The starting design is an antibody Fv modelled against the competence protein ComFB from Paenibacillus ferrarius. Every structure and binding effect described here is computed; none is measured.

Target: MVELLENLEEVLIGDEGVLISLRMGDGLNKGKVEEACTILDKLAIMWSETDSIPKKAVDLFINIYPVLMTSQEHYSEHEAREIMDAADQLMIKVINCVNP

Starting design: VH: DVQLQESGPSLVKPSQTLSLTCSVTGDSFTYDAYSWIRKFPGNRLEYMGYVFYSGTTKYNPSLKSRISITRDTSKNQYYLDLNSVTTEDTATYYCANDYFDYWGQGTLVTVSA VL: DIVLTQSPATLSVTPGNSVSLSCRASQSVGSFLHWYQQKSHESPRLLIKAASKLDSGIPSRFSGSGSGTDFTLSINSVETEDFGMYFCQQMSNGTVTFGGGTKLEIK

Modelled complex:
């Protein structure tokens, strides 16, 4: 559980993480988006029997959509659509982590 | 909305370290980055570098040996140190957010004996 | 290292006329190509994002176009408040560069 969440953090906000590459002008790291979705699927299964999730998870979750929404404004129409598709995909996975 | 304000000395002697502070107020996200940019006499803008929320930095290669950018998350402040300054470092210094859509007002720093 | 070359360095125009400002990159840049206006004693103001997206609150007489290495900022029917400096800016691989600027002044 701790290792999965640390891996998610690295994939999202590590040096080449999804949210970081966008802020550096390097566009959407699609490979890291897929990795994040895989980790979130595992976390959703792990947390399916609990009433709580770690504060670090909440911190990551509440920042995904706002960062992507702000970032897409600085990219072309095509890239912006890809960024928003990734945002939708990630948020579906996040919802599965927090719903019963 | 983010507000940025630069502060520090307006005069620095050659060979000393120029030290500036960027104070950030308003709404911001946990995963921010902030940059330092300077404008020389003659209106040329030069990107100096940034510091990420984690403390990770990236510097303009032309300044890499002399520059340090750091942050204090408890004060929401970002710092620029530029070592071994010369008169060629005379410029107006700005801080800005990671997408350069919010800028501070700028502070003029003159390097002279 | 990407170099942004702006031309002309100075552009004199009579209010009411239209102008185009050029920004050329030394190598292809992605969509992160932004345009800024800076008036005397003011901070830079973002005008155009991603070559062609007008920032909120910017008058529609401003427009941007281009891709790859050649980019243009256009001002349709220049107004007196439009005079000042204009800069293009790119960011890629975490590195930021600015163009040398175009001064727009009254003819």
């Amino acid at each position: 559980m701790v290792e999965l969440l640390e891996n998610l953090e690295e994939v999202l906000i590590g040096d080449e993480g999804v949210l970081i590459s966008l802020r550096m002008g390097d566009g959407l790291n699609k490979g890291k988006v897929e990795e994040a979705c895989t980790i979130l699927d595992k976390l959703a299964i792990m947390w399916s029997e609990t009433d709580s999730i770690p504060k670090k998870a909440v911190d990551l979750f509440i920042n995904i959509y706002p960062v992507l929404m702000t970032s897409q404004e600085h990219y072309s129409e095509h890239e912006a659509r890809e960024i928003m598709d990734a945002a939708d995909q990630l948020m579906i996975k996040v919802i599965n982590c927090v719903n019963p | 909305d983010v507000q940025l304000q630069e502060s520090g000395p307006s005069l620095v002697k050659p060979s000393q370290t120029l030290s500036l502070t960027c104070s950030v107020t308003g709404d911001s996200f946990t995963y921010d980055a902030y940059s330092w940019i300077r404008k020389f006499p003659g209106n040329r803008l030069e990107y100096m570098g940034y510091v990420f929320y984690s403390g990770t930095t990236k510097y303009n290669p032309s300044l890499k040996s002399r520059i340090s950018i750091t942050r204090d998350t408890s004060k929401n402040q970002y710092y620029l140190d530029l070592n071994s300054v010369t008169t060629e470092d005379t410029a107006t210094y700005y801080c800005a957010n990671d997408y350069f859509d919010y800028w501070g007002q700028g502070t003029l720093v003159t390097v002279s004996a | 290292d990407i170099v942004l070359t702006q031309s002309p360095a100075t552009l004199s125009v009579t209010p009411g006329n239209s102008v185009s400002l050029s920004c050329r990159a030394s190598q292809s840049v992605g969509s992160f190509l932004h345009w800024y206006q800076q008036k005397s004693h003011e901070s830079p103001r973002l005008l155009i994002k991603a070559a062609s997206k007008l920032d909120s609150g910017i008058p529609s007489r401003f427009s941007g176009s281009g891709s790859g290495t050649d980019f243009t900022l256009s001002i349709n029917s220049v107004e007196t408040e439009d005079f000042g400096m204009y800069f293009c800016q790119q960011m890629s691989n975490g590195t930021v560069t600015f163009g040398g600027g175009t001064k727009l002044e009254i003819k």

Binder residues carry H: (heavy chain) or L: (light chain), target residues have no prefix, and numbering is sequential along each chain. The heavy loops cover a largely helical surface around Ile13, Arg23 and Asn63, while the light chain meets Met24 to Asp26 and Gln72 to Glu79. Each variant is built on and compared with the incumbent, the best design so far, initially this one.

Problem: H:Tyr31 lies against Ile13, Leu60 and Asn63 and hydrogen-bonds to Asp59. L:Lys53 bonds to the backbone of Gln72 and Tyr75, and L:Gly94 to that of Met24. Is predicted binding lost with H:p.Tyr31Arg + L:p.Lys53His + L:p.Gly94Ala?

Solution: Yes, it declines sharply. No reliable pose emerges, so the damage cannot be traced to one edit.

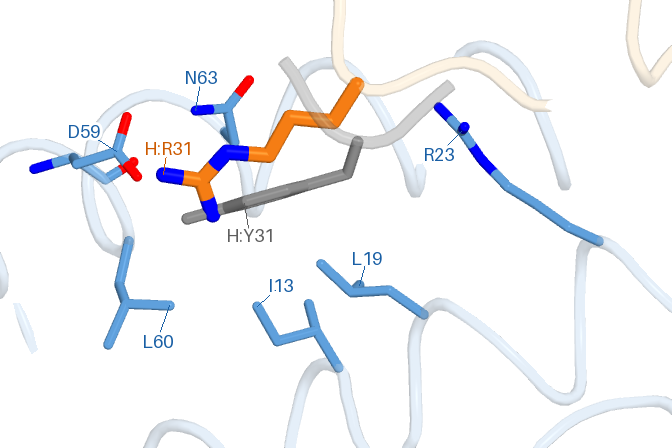
H:p.Tyr31Arg overlaid on the incumbent's pose near Ile13, Asp59 and Asn63, with the old side chain gray, the new one orange and target residues blue. Only one of the repeated predictions is pictured each time, with dashes for its possible hydrogen bonds; a bond that most other predictions lack is treated as absent in the text.

Problem: L:Ser31 bonds to Glu79, L:Phe32 rests on Gly25 and His74, and the backbone of L:Asn93 bonds to Asp26. Is L:p.Ser31Asp + L:p.Phe32Gln + L:p.Asn93Lys predicted to bind more strongly or more weakly?

Solution: Neither; about equal, and the incumbent stays. L:Asp31 bonds to Ser76, L:Gln32 bonds to His74's backbone, and L:Lys93 keeps the Asp26 link. The new bonds may offset repulsion from Glu79 and lost bonds elsewhere.

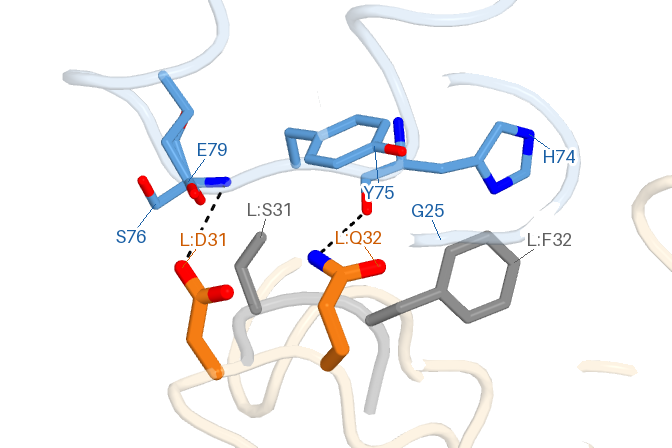
L:p.Ser31Asp + L:p.Phe32Gln beside His74, Ser76 and Glu79.

Problem: H:Tyr53 touches Ile13, H:Tyr99 lies against Arg23, Ser71 and His74, and L:Ala50 meets Tyr75. What does H:p.Tyr53Trp + H:p.Tyr99Asp + L:p.Ala50Asp do to computed affinity?

Solution: Reduces it. The pose shifts, H:Trp53 reaches Leu19, Arg23 and Val67, and H:Asp99 only bonds to His74. Losing the ring at H:99, along with H:Tyr31's hold on Ile13 and Asp59, probably outweighs the gains.

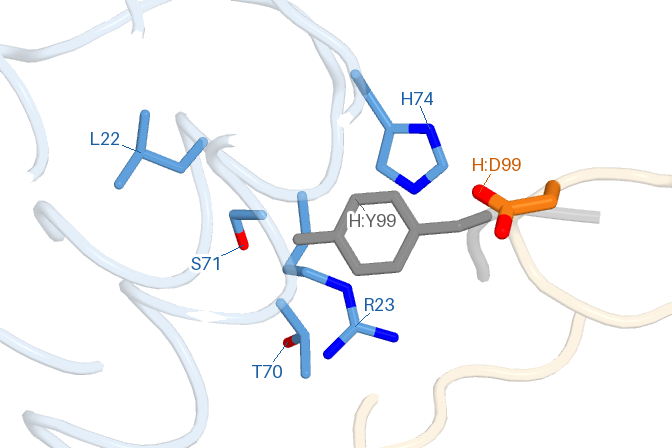
H:p.Tyr99Asp among Arg23, Ser71 and His74.

Problem: H:Tyr31 and H:Tyr53 both touch Ile13, and L:Gly94 pairs with Met24's backbone. What consequence does H:p.Tyr31Asn + H:p.Tyr53Leu + L:p.Gly94Arg have for modelled binding?

Solution: It becomes much weaker, with no dependable pose. Removing both rings from Ile13 is a possible cause.

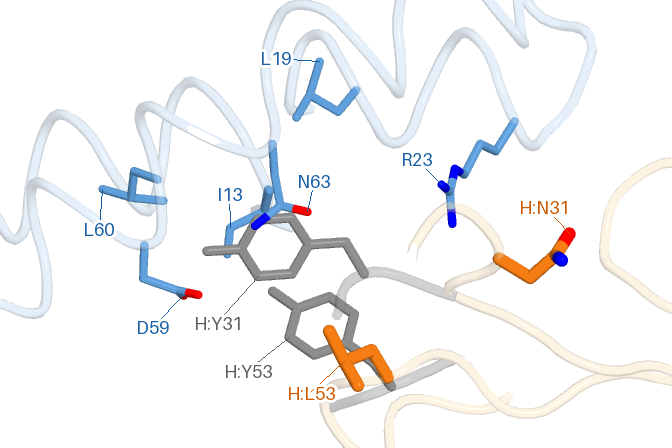
H:p.Tyr31Asn + H:p.Tyr53Leu overlaid on the incumbent's pose near Ile13, Asp59 and Leu60.

Problem: L:Phe32 covers Gly25 and His74, while L:Asn93 and L:Gly94 make backbone bonds to Asp26 and Met24. Would L:p.Phe32Leu + L:p.Asn93Asp + L:p.Gly94Thr be a stronger or a weaker candidate?

Solution: Far weaker, by prediction. L:Leu32 moves to Tyr75, L:Thr94 finds no lasting partner, and L:Asp93 keeps its bond but puts negative charge beside Asp26. Repulsion may compound the lost contacts.

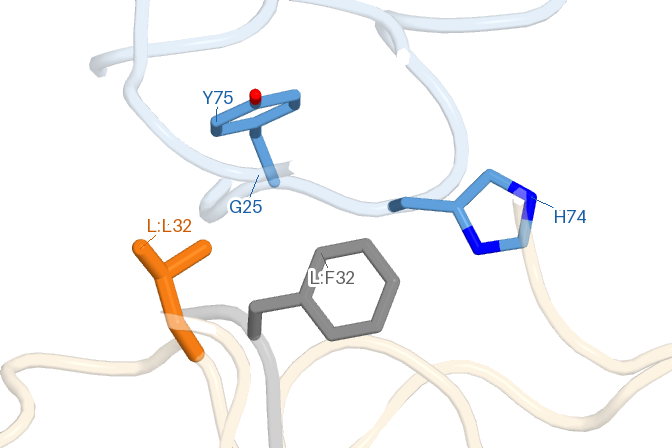
L:p.Phe32Leu near Gly25, His74 and Tyr75.

Problem: H:Tyr99 sits between Arg23 and His74 and bonds to Ser71. H:Asp101 only grazes His74, and L:Ser92 skims Met24 to Asp26. Does H:p.Tyr99Asp + H:p.Asp101Leu + L:p.Ser92Glu improve predicted affinity?

Solution: No, it drops steeply, and the pose is uncertain. Both variants with H:Asp99 fare poorly, suggesting that this position needs its ring.

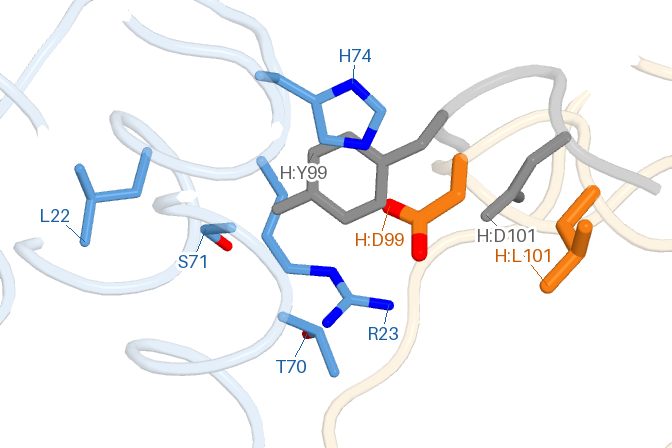
H:p.Tyr99Asp + H:p.Asp101Leu with Arg23, Ser71 and His74.

Problem: H:Phe29 rests on Pro66, L:Phe32 on Gly25 and His74, and L:Lys53 bonds to the backbone of Gln72 and Tyr75. Is modelled binding lost with H:p.Phe29Trp + L:p.Phe32Val + L:p.Lys53Val?

Solution: Yes, it declines. H:Trp29 still meets Pro66, but L:Val32 moves to Tyr75 and L:Val53 loses contact. Valine's side chain cannot donate hydrogen bonds as lysine's does, which likely contributes.

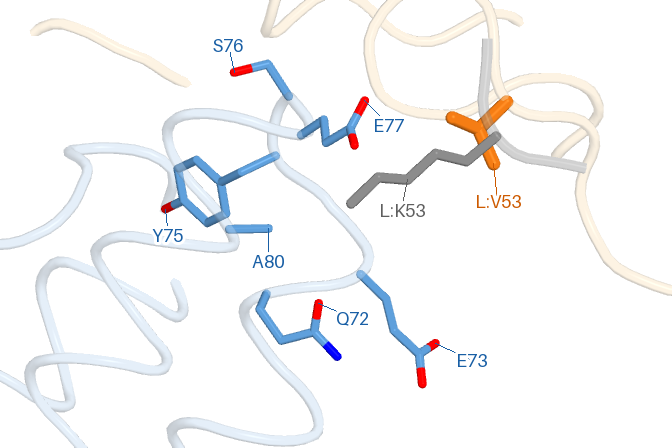
L:p.Lys53Val beside Gln72, Glu73 and Tyr75.

Problem: In the third light loop, L:Met91 covers Met24 and Gly25, L:Ser92 brushes past them, and L:Gly94 bonds to Met24's backbone. Which word fits the expected binding of L:p.Met91Val + L:p.Ser92Lys + L:p.Gly94Tyr: stronger or weaker?

Solution: Weaker. L:Tyr94 reaches Glu16, Ser21 and Asp26, but both it and the shorter L:Val91 give up Met24. The new contacts apparently fail to compensate.

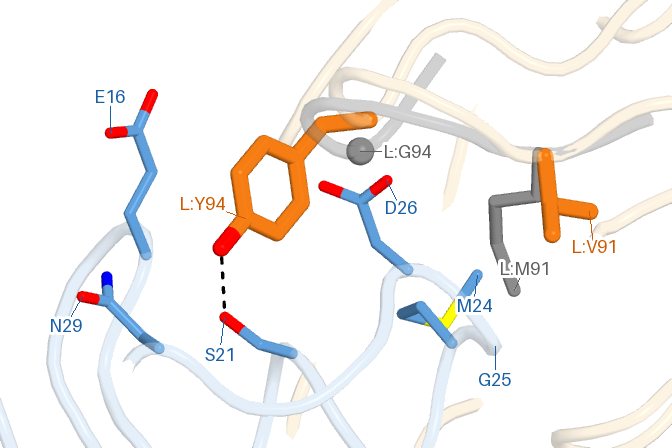
L:p.Gly94Tyr + L:p.Met91Val near Ser21, Met24 and Asp26, with the old binder overlaid on the new pose.

Problem: H:Tyr31 spans Ile13, Asp59, Leu60 and Asn63, H:Thr56 hardly reaches Asp15, and L:Gly94 bonds to Met24. What does H:p.Tyr31Lys + H:p.Thr56Val + L:p.Gly94Arg do to predicted affinity?

Solution: Reduces it. H:Lys31 forms a salt bridge with Asp59 and L:Arg94 with Asp26, while H:Val56 stays peripheral. Exposed charge pairs may be poor substitutes for tyrosine's cover of Ile13 and Leu60.

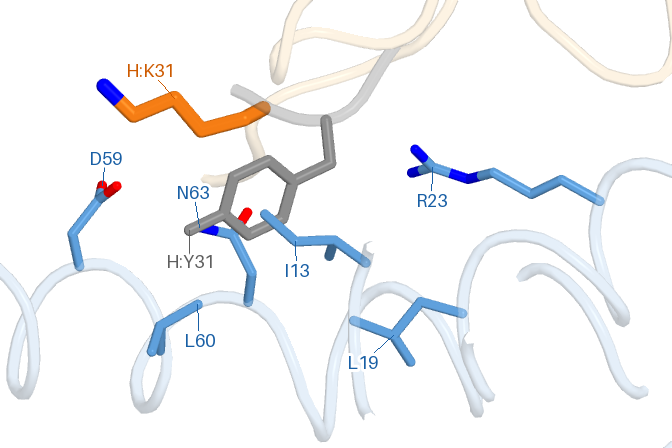
H:p.Tyr31Lys among Ile13, Asp59, Leu60 and Asn63.

Problem: H:Gly55 and H:Phe100 have no lasting target contact, while H:Tyr99 lies against Arg23 and His74 and bonds to Ser71. What consequence does H:p.Gly55Arg + H:p.Tyr99Phe + H:p.Phe100Glu have for computed binding?

Solution: It becomes stronger, and this variant is the new incumbent. H:Glu100 forms a salt bridge with Arg23, H:Phe99 adds Leu22 to the ring's contacts, and H:Arg55 stays clear of the target. Closer engagement of Arg23 plausibly outweighs H:Tyr31 slipping from Ile13 and Asp59, though no edit is isolated.

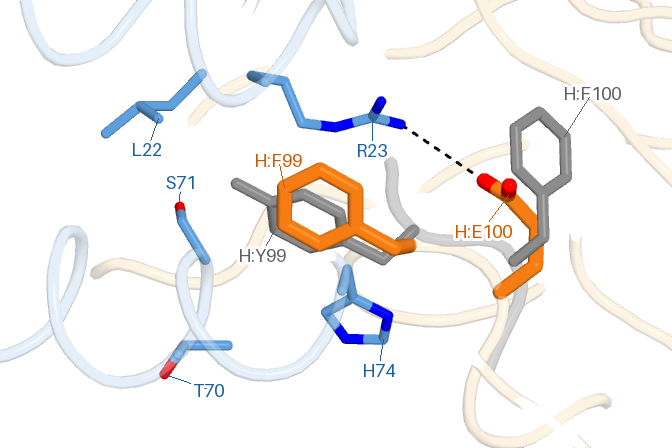
H:p.Tyr99Phe + H:p.Phe100Glu with Leu22, Arg23 and His74.

Problem: H:Asp98 now makes a backbone bond to Arg23, H:Glu100 pairs with the same arginine, and L:Ser31 bonds to Glu79. Would H:p.Asp98Gly + H:p.Glu100Asp + L:p.Ser31Leu be a stronger or a weaker candidate?

Solution: Much weaker, the prediction suggests, and no convincing pose forms. Aspartate may be too short for Arg23, but a more flexible loop or the loss of serine's hydroxyl could also matter.

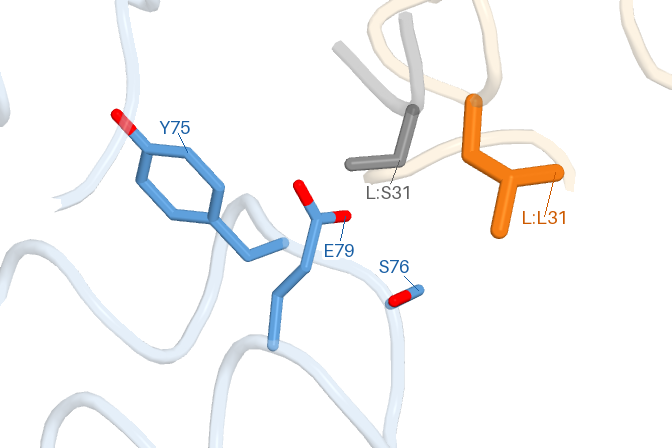
L:p.Ser31Leu beside Tyr75, Ser76 and Glu79.

Problem: H:Thr30 has no steady partner, H:Phe52 covers Leu19, Ile20 and Val67, and L:Phe32 covers Gly25 and His74. Could you tell me whether H:p.Thr30Ser + H:p.Phe52Ile + L:p.Phe32Asp improves modelled affinity?

Solution: No, it drops. H:Ser30 bonds to Asp59, but H:Ile52 retains only Ile20 and L:Asp32 scarcely meets Gly25. Reduced packing is the likely cost.

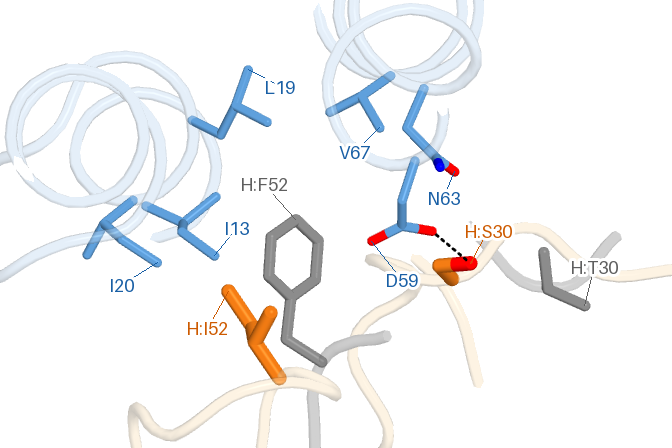
H:p.Phe52Ile + H:p.Thr30Ser near Leu19, Ile20, Asp59 and Val67.

Problem: In this incumbent H:Phe29 has no stable contact, H:Thr56 grazes Ile13 and Ile20, and H:Asp101 bonds to His74 close to the like-charged Glu73. Is predicted binding lost with H:p.Phe29Leu + H:p.Thr56Val + H:p.Asp101Gly?

Solution: No, it is gained, and this variant becomes the incumbent. The pose shifts: H:Leu29 settles on Arg23, Pro66 and Val67, H:Val56 on Gly14, Asp15 and Ile20, and H:Tyr31 regains Ile13 and Asp59. H:Gly101 makes no contact. Better packing and relief of repulsion probably cooperate, since H:Val56 made little contact in its earlier setting.

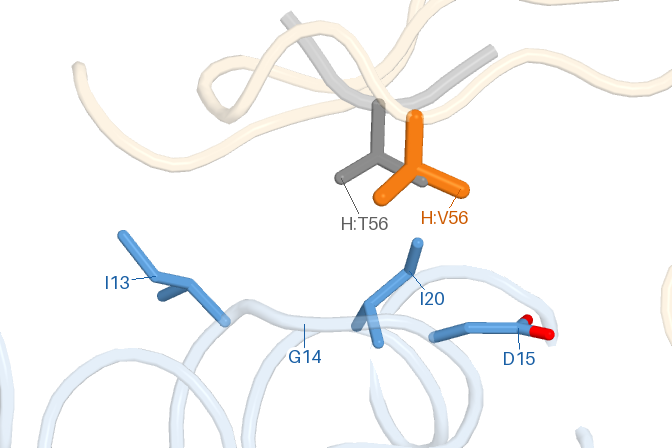
H:p.Thr56Val near Gly14, Asp15 and Ile20, with the old binder overlaid on the new pose.

Problem: H:Tyr31 covers Ile13, Leu19 and Leu60 and bonds to Asp59, H:Val56 rests on Gly14, Asp15 and Ile20, and H:Glu100 links Arg23 and His74. Is computed binding stronger or weaker with H:p.Tyr31Ser + H:p.Val56Thr + H:p.Glu100His?

Solution: Far weaker. H:Ser31 and H:Thr56 make only glancing contact, H:His100 moves to Thr70, and H:Leu29 loses its seat. Giving up both the ring and the salt bridge probably loosens the heavy chain's grip.

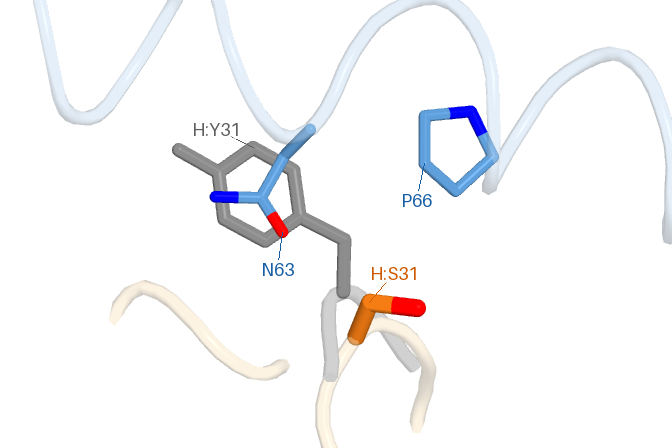
H:p.Tyr31Ser near Asn63 and Pro66, with the old binder overlaid on the new pose.

Problem: H:Leu29 fits against Arg23, Pro66 and Val67, framework residue L:Lys49 touches His74, and L:Ser92 brushes Asp26. What does H:p.Leu29Tyr + L:p.Lys49Leu + L:p.Ser92Pro do to expected affinity?

Solution: Reduces it greatly. L:Leu49 keeps His74 and L:Pro92 stays marginal, but H:Tyr29 only skims Thr70, and H:Tyr31 leaves Ile13 and Leu19. A ring may be too bulky for leucine's niche.

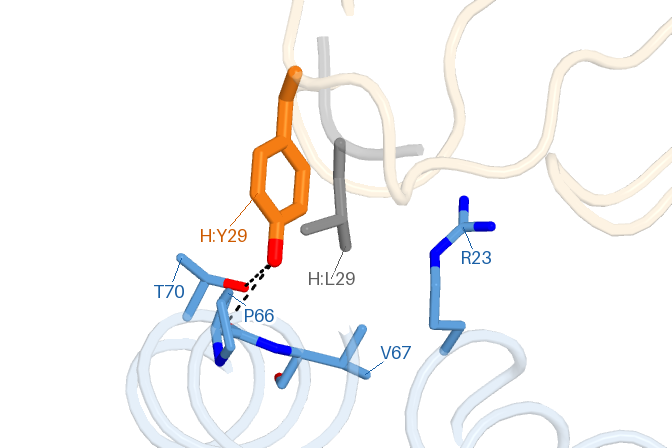
H:p.Leu29Tyr with Arg23, Pro66, Val67 and Thr70.

Problem: H:Tyr31 holds the patch around Ile13 and Asp59, H:Val56 lies on Asp15 and Ile20, and H:Glu100 pairs with Arg23. What consequence does H:p.Tyr31Ser + H:p.Val56His + H:p.Glu100Gln have for predicted binding?

Solution: It becomes much weaker. H:His56 bonds to Asp15, but H:Ser31 and H:Gln100 hardly engage, and H:Leu29 is dislodged. Glutamine has glutamate's length without its charge, hinting that charge matters, although H:Ser31 could explain the loss too.

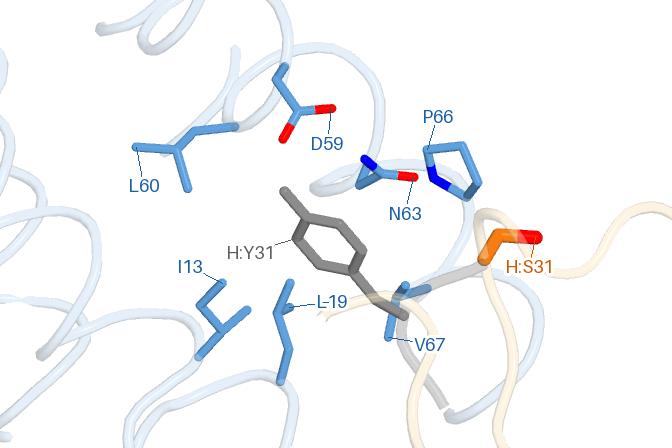
H:p.Tyr31Ser among Ile13, Asp59, Asn63 and Pro66.

The best design overall carries H:p.Phe29Leu + H:p.Gly55Arg + H:p.Thr56Val + H:p.Tyr99Phe + H:p.Phe100Glu + H:p.Asp101Gly. It is predicted to bind far better than the starting design, with a confidently modelled interface.

Final design: VH: DVQLQESGPSLVKPSQTLSLTCSVTGDSLTYDAYSWIRKFPGNRLEYMGYVFYSRVTKYNPSLKSRISITRDTSKNQYYLDLNSVTTEDTATYYCANDFEGYWGQGTLVTVSA VL: DIVLTQSPATLSVTPGNSVSLSCRASQSVGSFLHWYQQKSHESPRLLIKAASKLDSGIPSRFSGSGSGTDFTLSINSVETEDFGMYFCQQMSNGTVTFGGGTKLEIK

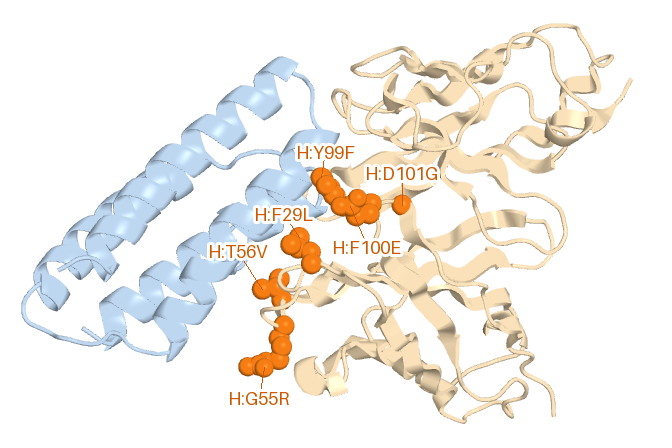
The whole final complex, with the target pale blue, the binder pale orange and side chains that differ from the start as orange spheres.

The predictions favor surrounding Arg23 with both charge and packing: glutamate at H:100, aspartate at H:32, and phenylalanine at H:52 and H:99, the latter also reaching His74 and Tyr75. They favor tyrosine at H:31, covering Ile13, Leu19 and Leu60 while bonding to Asp59, with compact hydrophobic residues at H:29 for Pro66 and Val67 and at H:56 for Ile20. On the light chain, L:Met91 covers Met24, L:Phe32 covers Gly25 and His74, and L:Lys53 bonds to the backbone around Tyr75.

They disfavor replacing H:Tyr31, H:Glu100 or L:Gly94, removing the ring at H:99, and placing acids beside Asp26 or Glu73. Because the edits always come in groups, these preferences remain inferences.